Designing a minibinder for a bacterial bS18 acetyltransferase

The target is the [ribosomal protein bS18]-alanine N-acetyltransferase of Lactobacillales, an enzyme that acetylates the amino terminus of a ribosomal protein. The site spreads across strands bearing both acidic and hydrophobic side chains, the neighboring helices, and loops rich in aromatic residues.

Target sequence: MIVTKENYEPLELAGKLYEVAEKSYLHGSPWNQKQFQEDLVNPYSQYLIWLEETKIIGFIAFHQIFDEIEVMHVVVLPAYQGGKIGYALFLQLNQQAKKAEIRQIFLEVRQSNKVARHLYEKSGFEVIGERENYYQNPVEKAILMVKKR

Starting binder: MTEKQRRIKEAYESFRNTLYLSGDDELLKEAIEEQREAAKGDKEHEGILEIMEFLFKNPDSLHASQ

In silico complex, binder last:
């Protein structure tokens, strides 16, 4: 089932999201626990969280400001990757975006992350540019993508 | 949308475009500082300014799972 950040205390949720991210990103979580906590308390930050019972399996973190969304994280635990969880989270995001009359959804992704890029293309995102040396640890180009509604 | 909301939206969009297209630290800092006085006491503007500050200090924050 999908829940939101309002189901949790911010400090507790920050720890859980950090643990999921640390296990899921190839090079560990790009955000530390304090960064998750800082983001969670901002009213323009939203989270779609996939639960199986009480266990967080994956999530999308995003900012919704006026008629735009910027996706910050798309995370699924390794044992659950290759299933439909990532796609289902994006389907839910798209349904929320439609209700909120969002005009554009932006994201960035490592050039080498072919699985994520395939998911985004399948979800209707198109490449609009790139940024050299955007990502660190390791240094890598970002691919900029947008879904227009 | 109020005129104030429209102005905040335009400032955010300009910041985001600068962040994505060039990442010019001086322009990003200037954009944030230009909004600081106007944001005082306006919770919506303060919240959006906090997002801008978060993105400025965490410029490589967008990721997908492996």

The 66-residue binder meets this site with helix 1, helix 3 and a tail loop. All structures and outcomes here are computed predictions, with no affinity measurements behind them. Each variant is made from, and compared with, the best design so far, called the parent sequence.

1. What happens when G47A adds a methyl group to helix 3? Computed binding goes up. Gly47 offers only a backbone hydrogen bond to the target's Asn42, while alanine keeps that bond and also rests against target Pro43 and Tyr44. Nearby, binder Glu44 gains a hydrogen bond to Tyr44, although some other helix 3 contacts disappear. The methyl probably fills a small space, and alanine also favors a helix more than glycine does. G47A is carried forward.

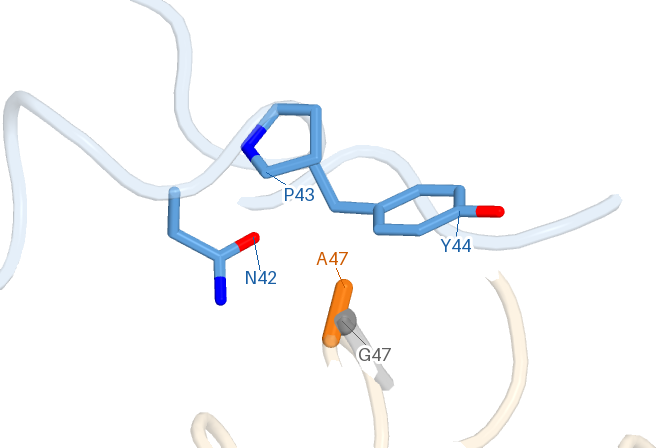
G47A beside target Asn42, Pro43 and Tyr44, with the old side chain in gray, the new one in orange and target residues in blue. Only one of the repeated predictions is pictured each time, with dashes for its possible hydrogen bonds; the description keeps to bonds found in a majority of the models.

2. How does the binder fare with K57H in helix 3 and D60N in the tail? Predicted affinity stays about the same. Histidine gives up the salt bridge from Lys57 to target Glu38, and asparagine, like the aspartate before it, only brushes target Tyr134, Tyr135 and Gln136. Neither position appears to bear much load, and the parent sequence stands.

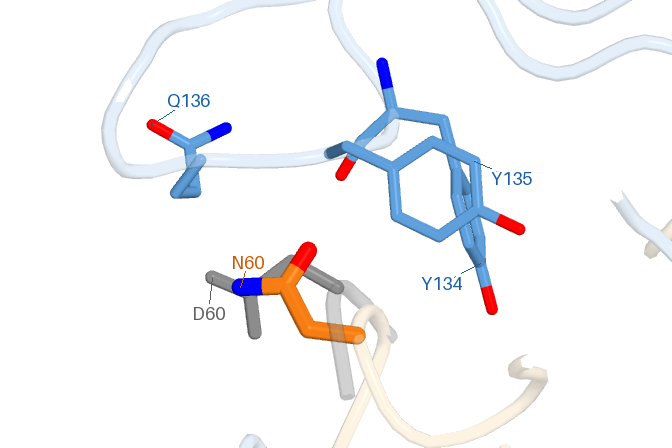
D60N with target Tyr134, Tyr135 and Gln136.

3. Suppose E13D and L19V shorten two side chains in helix 1: what follows? The pair is expected to reduce affinity. Asp13 still holds a negative charge near target Glu68, and Val19 keeps leucine's backbone hydrogen bond to target Arg131. The contacts do not readily explain the decline. Both new residues are poorer helix formers, which may matter, but their effects cannot be separated. Neither is kept.

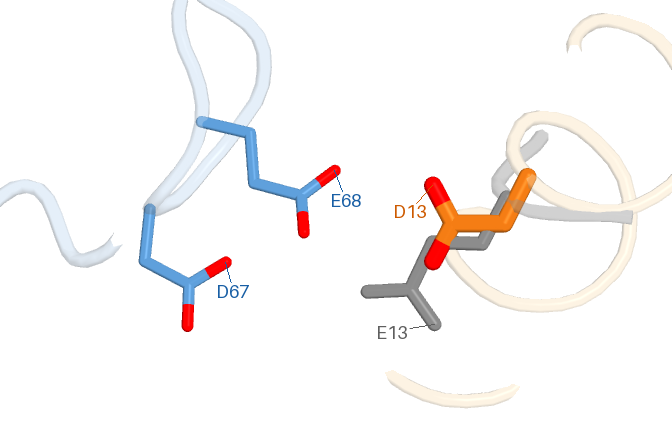
E13D near target Asp67 and Glu68.

4. What does F54R do by trading a ring for a positive charge in helix 3? It is expected to hurt binding. Phe54 lies against target Trp31, Gln35 and Glu38. Arginine instead forms salt bridges with target Glu38 and Asp39, while binder Lys57 loses its own bridge and binder Asn58 its hydrogen bond to Gln35. Pairing charges apparently fails to repay the loss of aromatic packing, so Phe54 stays.

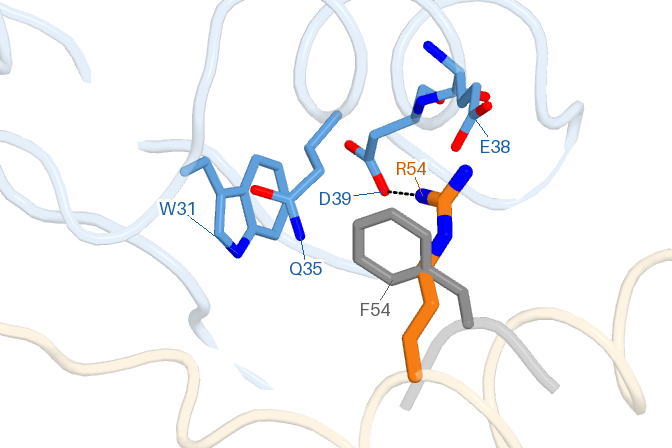
F54R among target Trp31, Gln35, Glu38 and Asp39.

5. And what of K9S with Y20R, both in helix 1? Together they are expected to enhance affinity. Ser9 still touches target Phe66 but lacks lysine's salt bridge to Asp67. Tyr20 hydrogen-bonds to target Glu70 and leans on Phe106, Glu108 and Leu144, whereas arginine forms salt bridges with both glutamates, a hydrogen bond to target Tyr134 and a backbone hydrogen bond to target Arg131. A cation plausibly suits this acidic patch, though this variant alone cannot assign the credit. Both changes enter the parent sequence.

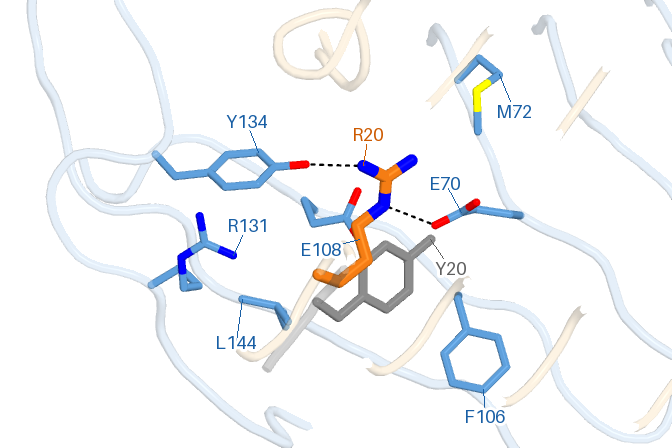
Y20R with target residues including Glu70, Glu108, Arg131 and Tyr134.

6. Where do E44Q and F54I, both in helix 3, take the design? Computed binding goes down sharply. Gln44 preserves the hydrogen bond to target Tyr44 but loses touch with Phe66. Ile54 merely grazes target Glu38 and Asp39, leaving Trp31 and Gln35 behind. A branched side chain is probably a poor substitute for a broad ring here, although E44Q may share the blame. Both changes are dropped.

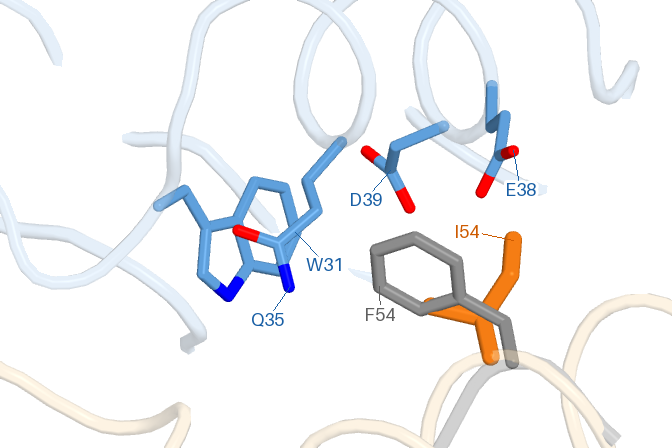
F54I with target Trp31, Gln35, Glu38 and Asp39.

7. What if R20Y and H63Y put tyrosines into helix 1 and the tail? This variant is expected to reduce affinity. Tyr20 makes hydrogen bonds to target Glu70 and Glu108 in place of arginine's salt bridges. Tyr63 sits against target Pro30 and Tyr135, as the binder's histidine does, but loses the contacts with target Tyr25. Either loss could be responsible, and the parent sequence is retained.

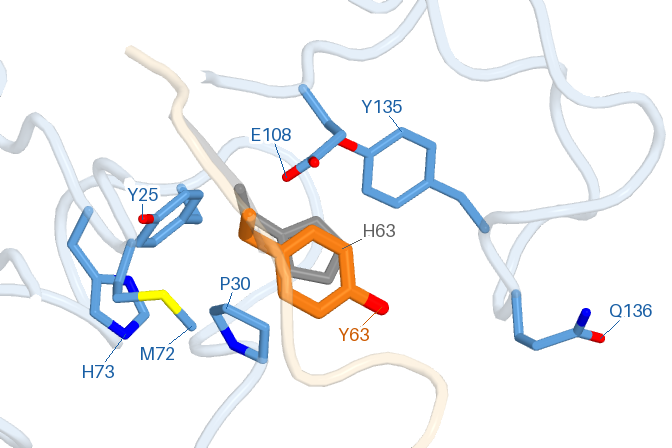
H63Y with target residues including Tyr25, Pro30, Met72 and Tyr135.

8. What comes of trimming helix 3 with L55A? The change is expected to hurt binding. Leu55 reaches the target's His63, on a strand, while alanine finds no lasting partner. Hydrogen bonds from binder Arg20 to target Tyr134 and from binder Leu62 to target Tyr135 also vanish. Leucine's bulk may help seat the helix and its surroundings, and it stays.

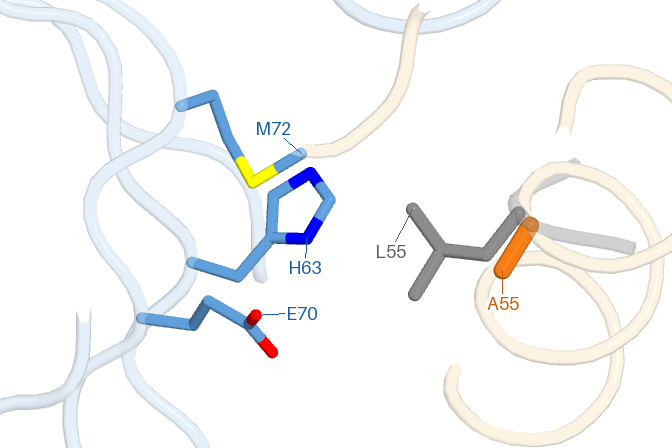
L55A near target His63, Glu70 and Met72.

9. How does helix 3 take F54H, an exchange of one ring for another? It is expected to reduce affinity greatly. The binder shifts on the target, and His54 only skims target Tyr44, without phenylalanine's contacts to Trp31, Gln35 and Glu38. Binder Met1 and Gln5 also leave target Phe66. A smaller, polar ring seems inadequate, which, alongside the arginine and isoleucine variants, suggests a need for a large, flat, nonpolar surface. Phe54 remains.

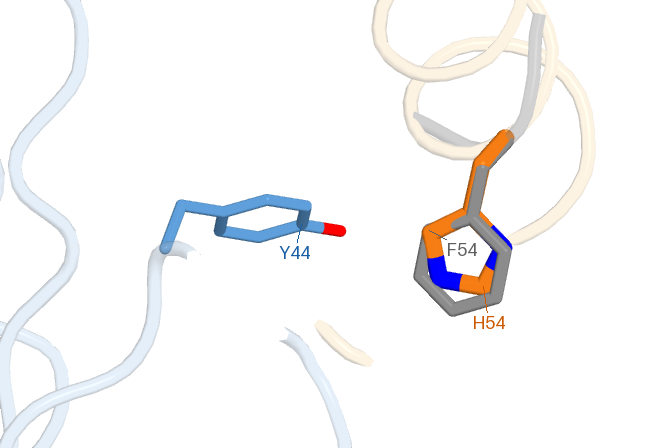
F54H and target Tyr44, with the old binder laid onto the new pose.

10. Does K57R, which keeps a positive charge in helix 3, make a difference? Computed binding hardly moves. Lys57 has no persistent target contact in the current parent sequence, and arginine makes a salt bridge with target Glu38. Such a bridge may gain little over leaving both charges in water, consistent with the variant carrying K57H. The change is not adopted.

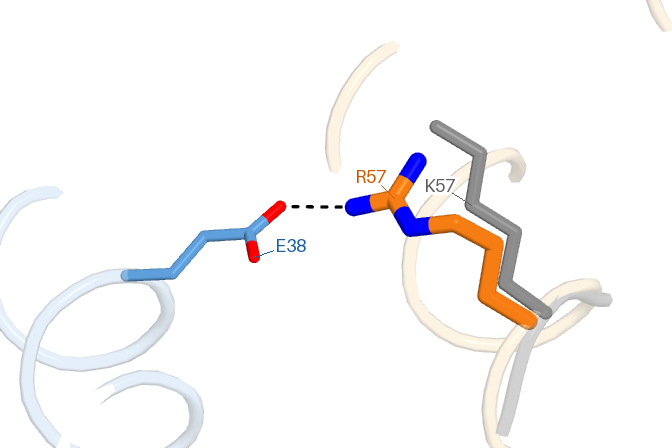
K57R beside target Glu38.

11. What should we expect from H63R in the tail? Predicted affinity is essentially unchanged. The binder's His63 touches target Tyr25, Pro30 and Tyr135 and pairs with the backbone of Met72, and arginine exchanges all this for contact with target Tyr134. The contacts do not explain why that costs so little, but histidine seems dispensable here. The parent sequence stands.

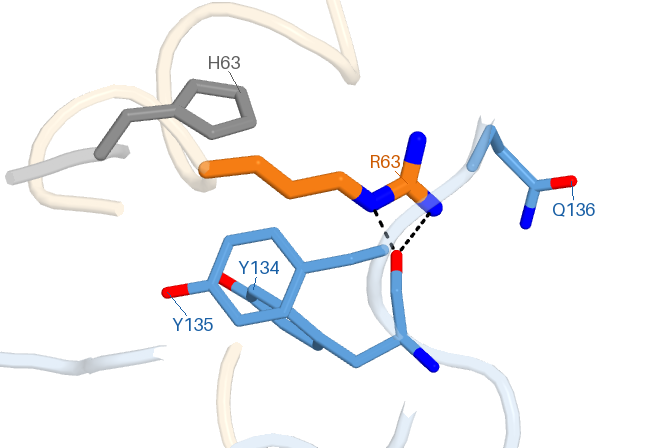
H63R with target Tyr134, Tyr135 and Gln136, the old binder superimposed on the new pose.

12. How do R16Q in helix 1 and S65L in the tail work out together? They are expected neither to help nor to hurt. Gln16 loses arginine's salt bridge to target Glu68 and its contact with Phe106. Leu65 gives up serine's hydrogen bonds to the backbone of target Val74 and Val76, making only glancing contacts. Nothing obvious compensates, so visible bonds can be an unreliable guide to the outcome. Neither change is kept.

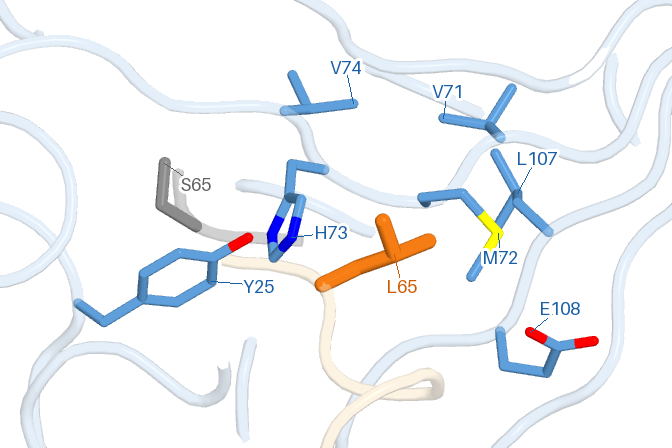
S65L with target residues including Tyr25, Met72 and Val74, the old binder laid onto the new pose.

13. What happens when H63W and Q66F bring large rings into the tail? Computed binding stays about level. Trp63 retains histidine's contacts and adds a backbone hydrogen bond with target Val74. Where binder Gln66 touches target Gln81, the new phenylalanine settles among target Val74, Val115, Ala116, Leu119 and Tyr120. That hydrophobic setting looks suitable, yet no net gain appears, perhaps because ordering a chain end has its own cost. The parent sequence is unchanged.

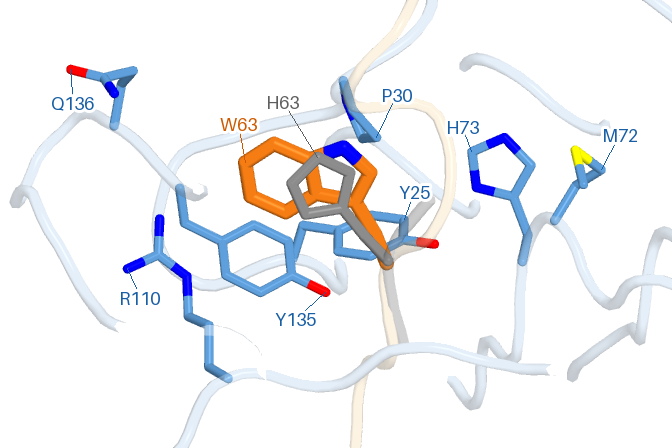
H63W with target residues including Tyr25, Pro30, Met72 and Tyr135.

14. What about a more polar tail, through L62H? Little change in affinity is expected. Histidine preserves leucine's contacts with target Met72 and Glu108 and its backbone hydrogen bond to Tyr135. It gains a hydrogen bond to target Tyr134 just as binder Arg20 loses one, so the two may cancel. Leu62 stays.

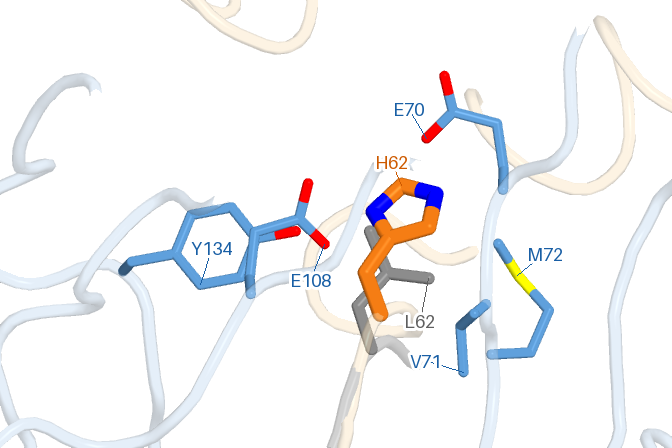
L62H with target residues including Met72, Glu108 and Tyr134.

15. Which way does binding move with R20Y in helix 1 and S65N in the tail? Computed binding goes down. Tyr20 remains against target Glu70 and Glu108 but cannot form salt bridges. Asn65 loses serine's hydrogen bonds to target Val74 and Val76, and only lightly meets Val76, Gln81 and Asn113. Suspicion falls on R20Y, shared with variant 7, though neither variant isolates it. The pair is set aside.

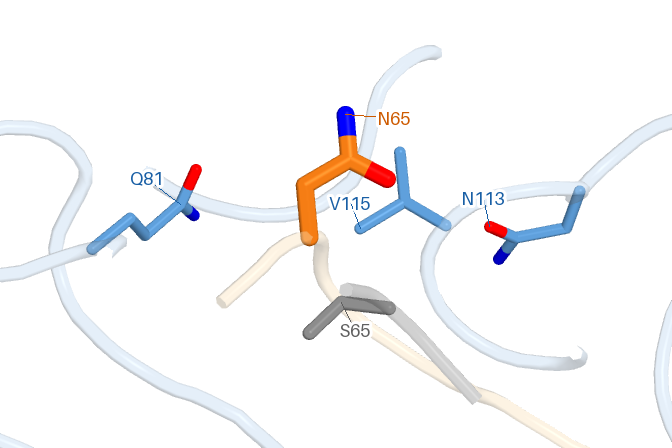
S65N with target Gln81, Asn113 and Val115, the old binder superimposed on the new pose.

16. What, then, does R20Y do alone? It is expected to reduce affinity. Tyrosine still hydrogen-bonds to target Glu70 and lies against Glu108 and Tyr134, but arginine's salt bridges and its hydrogen bonds to target Arg131 and Tyr134 are gone. This supports the inference that the acidic patch prefers a cation. It could also account for variants 7 and 15 without any harm from their tail changes. Arg20 is retained.

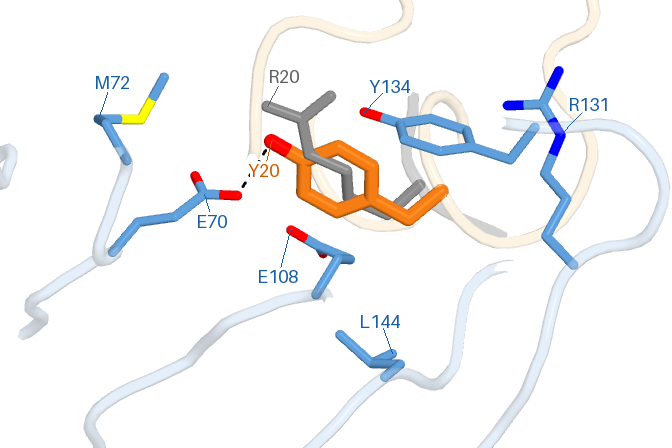
R20Y with target residues including Glu70, Glu108, Arg131 and Tyr134.

17. What results from smaller residues in helix 3 and the tail, I48V and H63G? The combination is expected to help binding. Val48 keeps isoleucine's contacts with target Tyr44 and Ile65 but no longer reaches Phe66. Gly63 loses histidine's side-chain contacts, keeps the backbone hydrogen bonds to target Tyr25 and Met72, and adds one with Val74. Glycine's flexibility may let the tail fit the target's strand more comfortably, but neither change is tested alone. Both are carried forward.

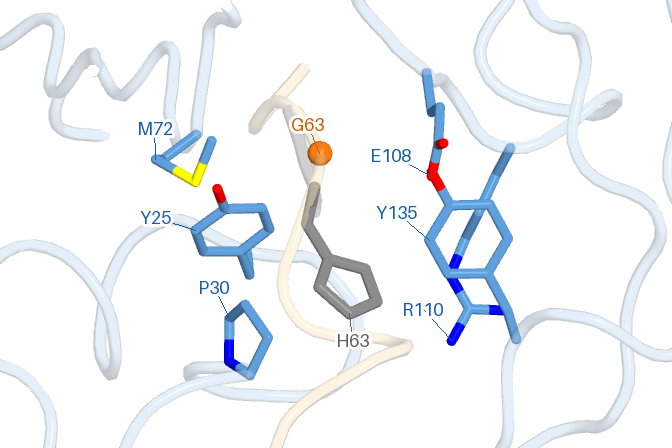
H63G with target residues including Tyr25, Pro30, Met72 and Tyr135.

18. Does lengthening an acidic tail residue with D60E matter? Predicted affinity is much the same. Aspartate brushes target Tyr134, Tyr135 and Gln136, and glutamate is just as loosely associated with target Pro30 and Gln136. As in the variant with D60N, the position seems peripheral. Asp60 stays.

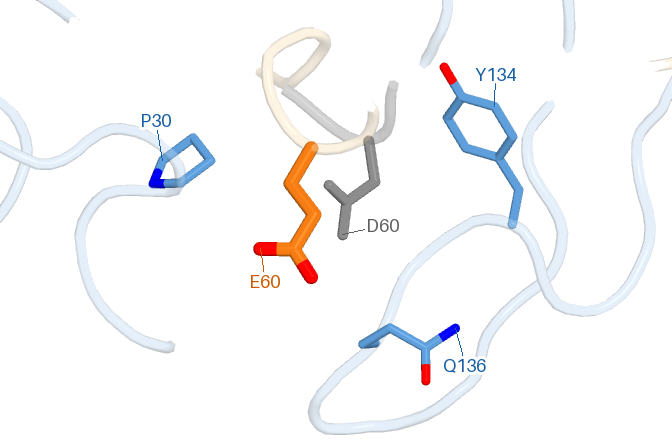
D60E near target Pro30, Tyr134 and Gln136.

19. How does Q5M, a more hydrophobic residue early in helix 1, turn out? It is expected to hurt binding. Both side chains touch target Phe66, so the local contact offers no explanation. Farther along, binder Arg16 swaps its salt bridge with target Glu68 for bridges with Glu70 and Glu108, which may reflect a less favorable seating of the helix. Gln5 is kept.

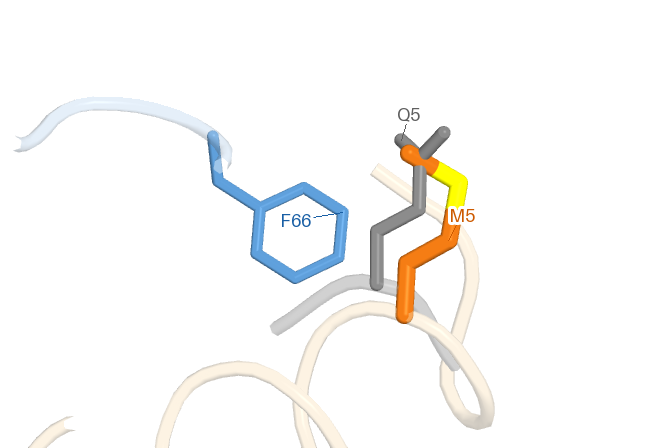
Q5M beside target Phe66.

The best design overall is variant 17, which carries K9S, Y20R, G47A, I48V and H63G. Its computed binding is far better than that of the starting design, and its interface is predicted with confidence.

Final binder: MTEKQRRISEAYESFRNTLRLSGDDELLKEAIEEQREAAKGDKEHEAVLEIMEFLFKNPDSLGASQ

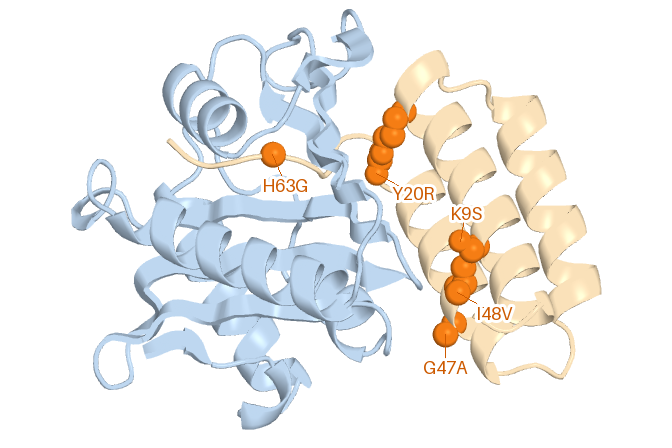
The final complex, with the target in pale blue, the binder in pale orange and side chains that differ from the start as orange spheres.

So what does this target want from a binder? In helix 1, the predictions favor arginine at position 20, where its charge meets target Glu70 and Glu108. In helix 3, they favor phenylalanine at 54 against target Trp31, Gln35 and Glu38, leucine's bulk at 55 against target His63 and Met72, and alanine over glycine at 47 beside target Pro43 and Tyr44. Valine at 48 and glycine at 63 are favored as a pair. The tail holds on largely through backbone hydrogen bonds and tolerates several side-chain changes, with no predicted reward for added bulk.

The predictions argue against replacing the binder's Phe54 with a charged, polar or branched residue, returning position 20 to tyrosine, cutting Leu55 down to alanine, placing methionine at 5, or combining aspartate at 13 with valine at 19. They also favor choosing carefully where to pair charges: an arginine that forms salt bridges is expected to help at position 20, to do little at 57, and to hurt at 54.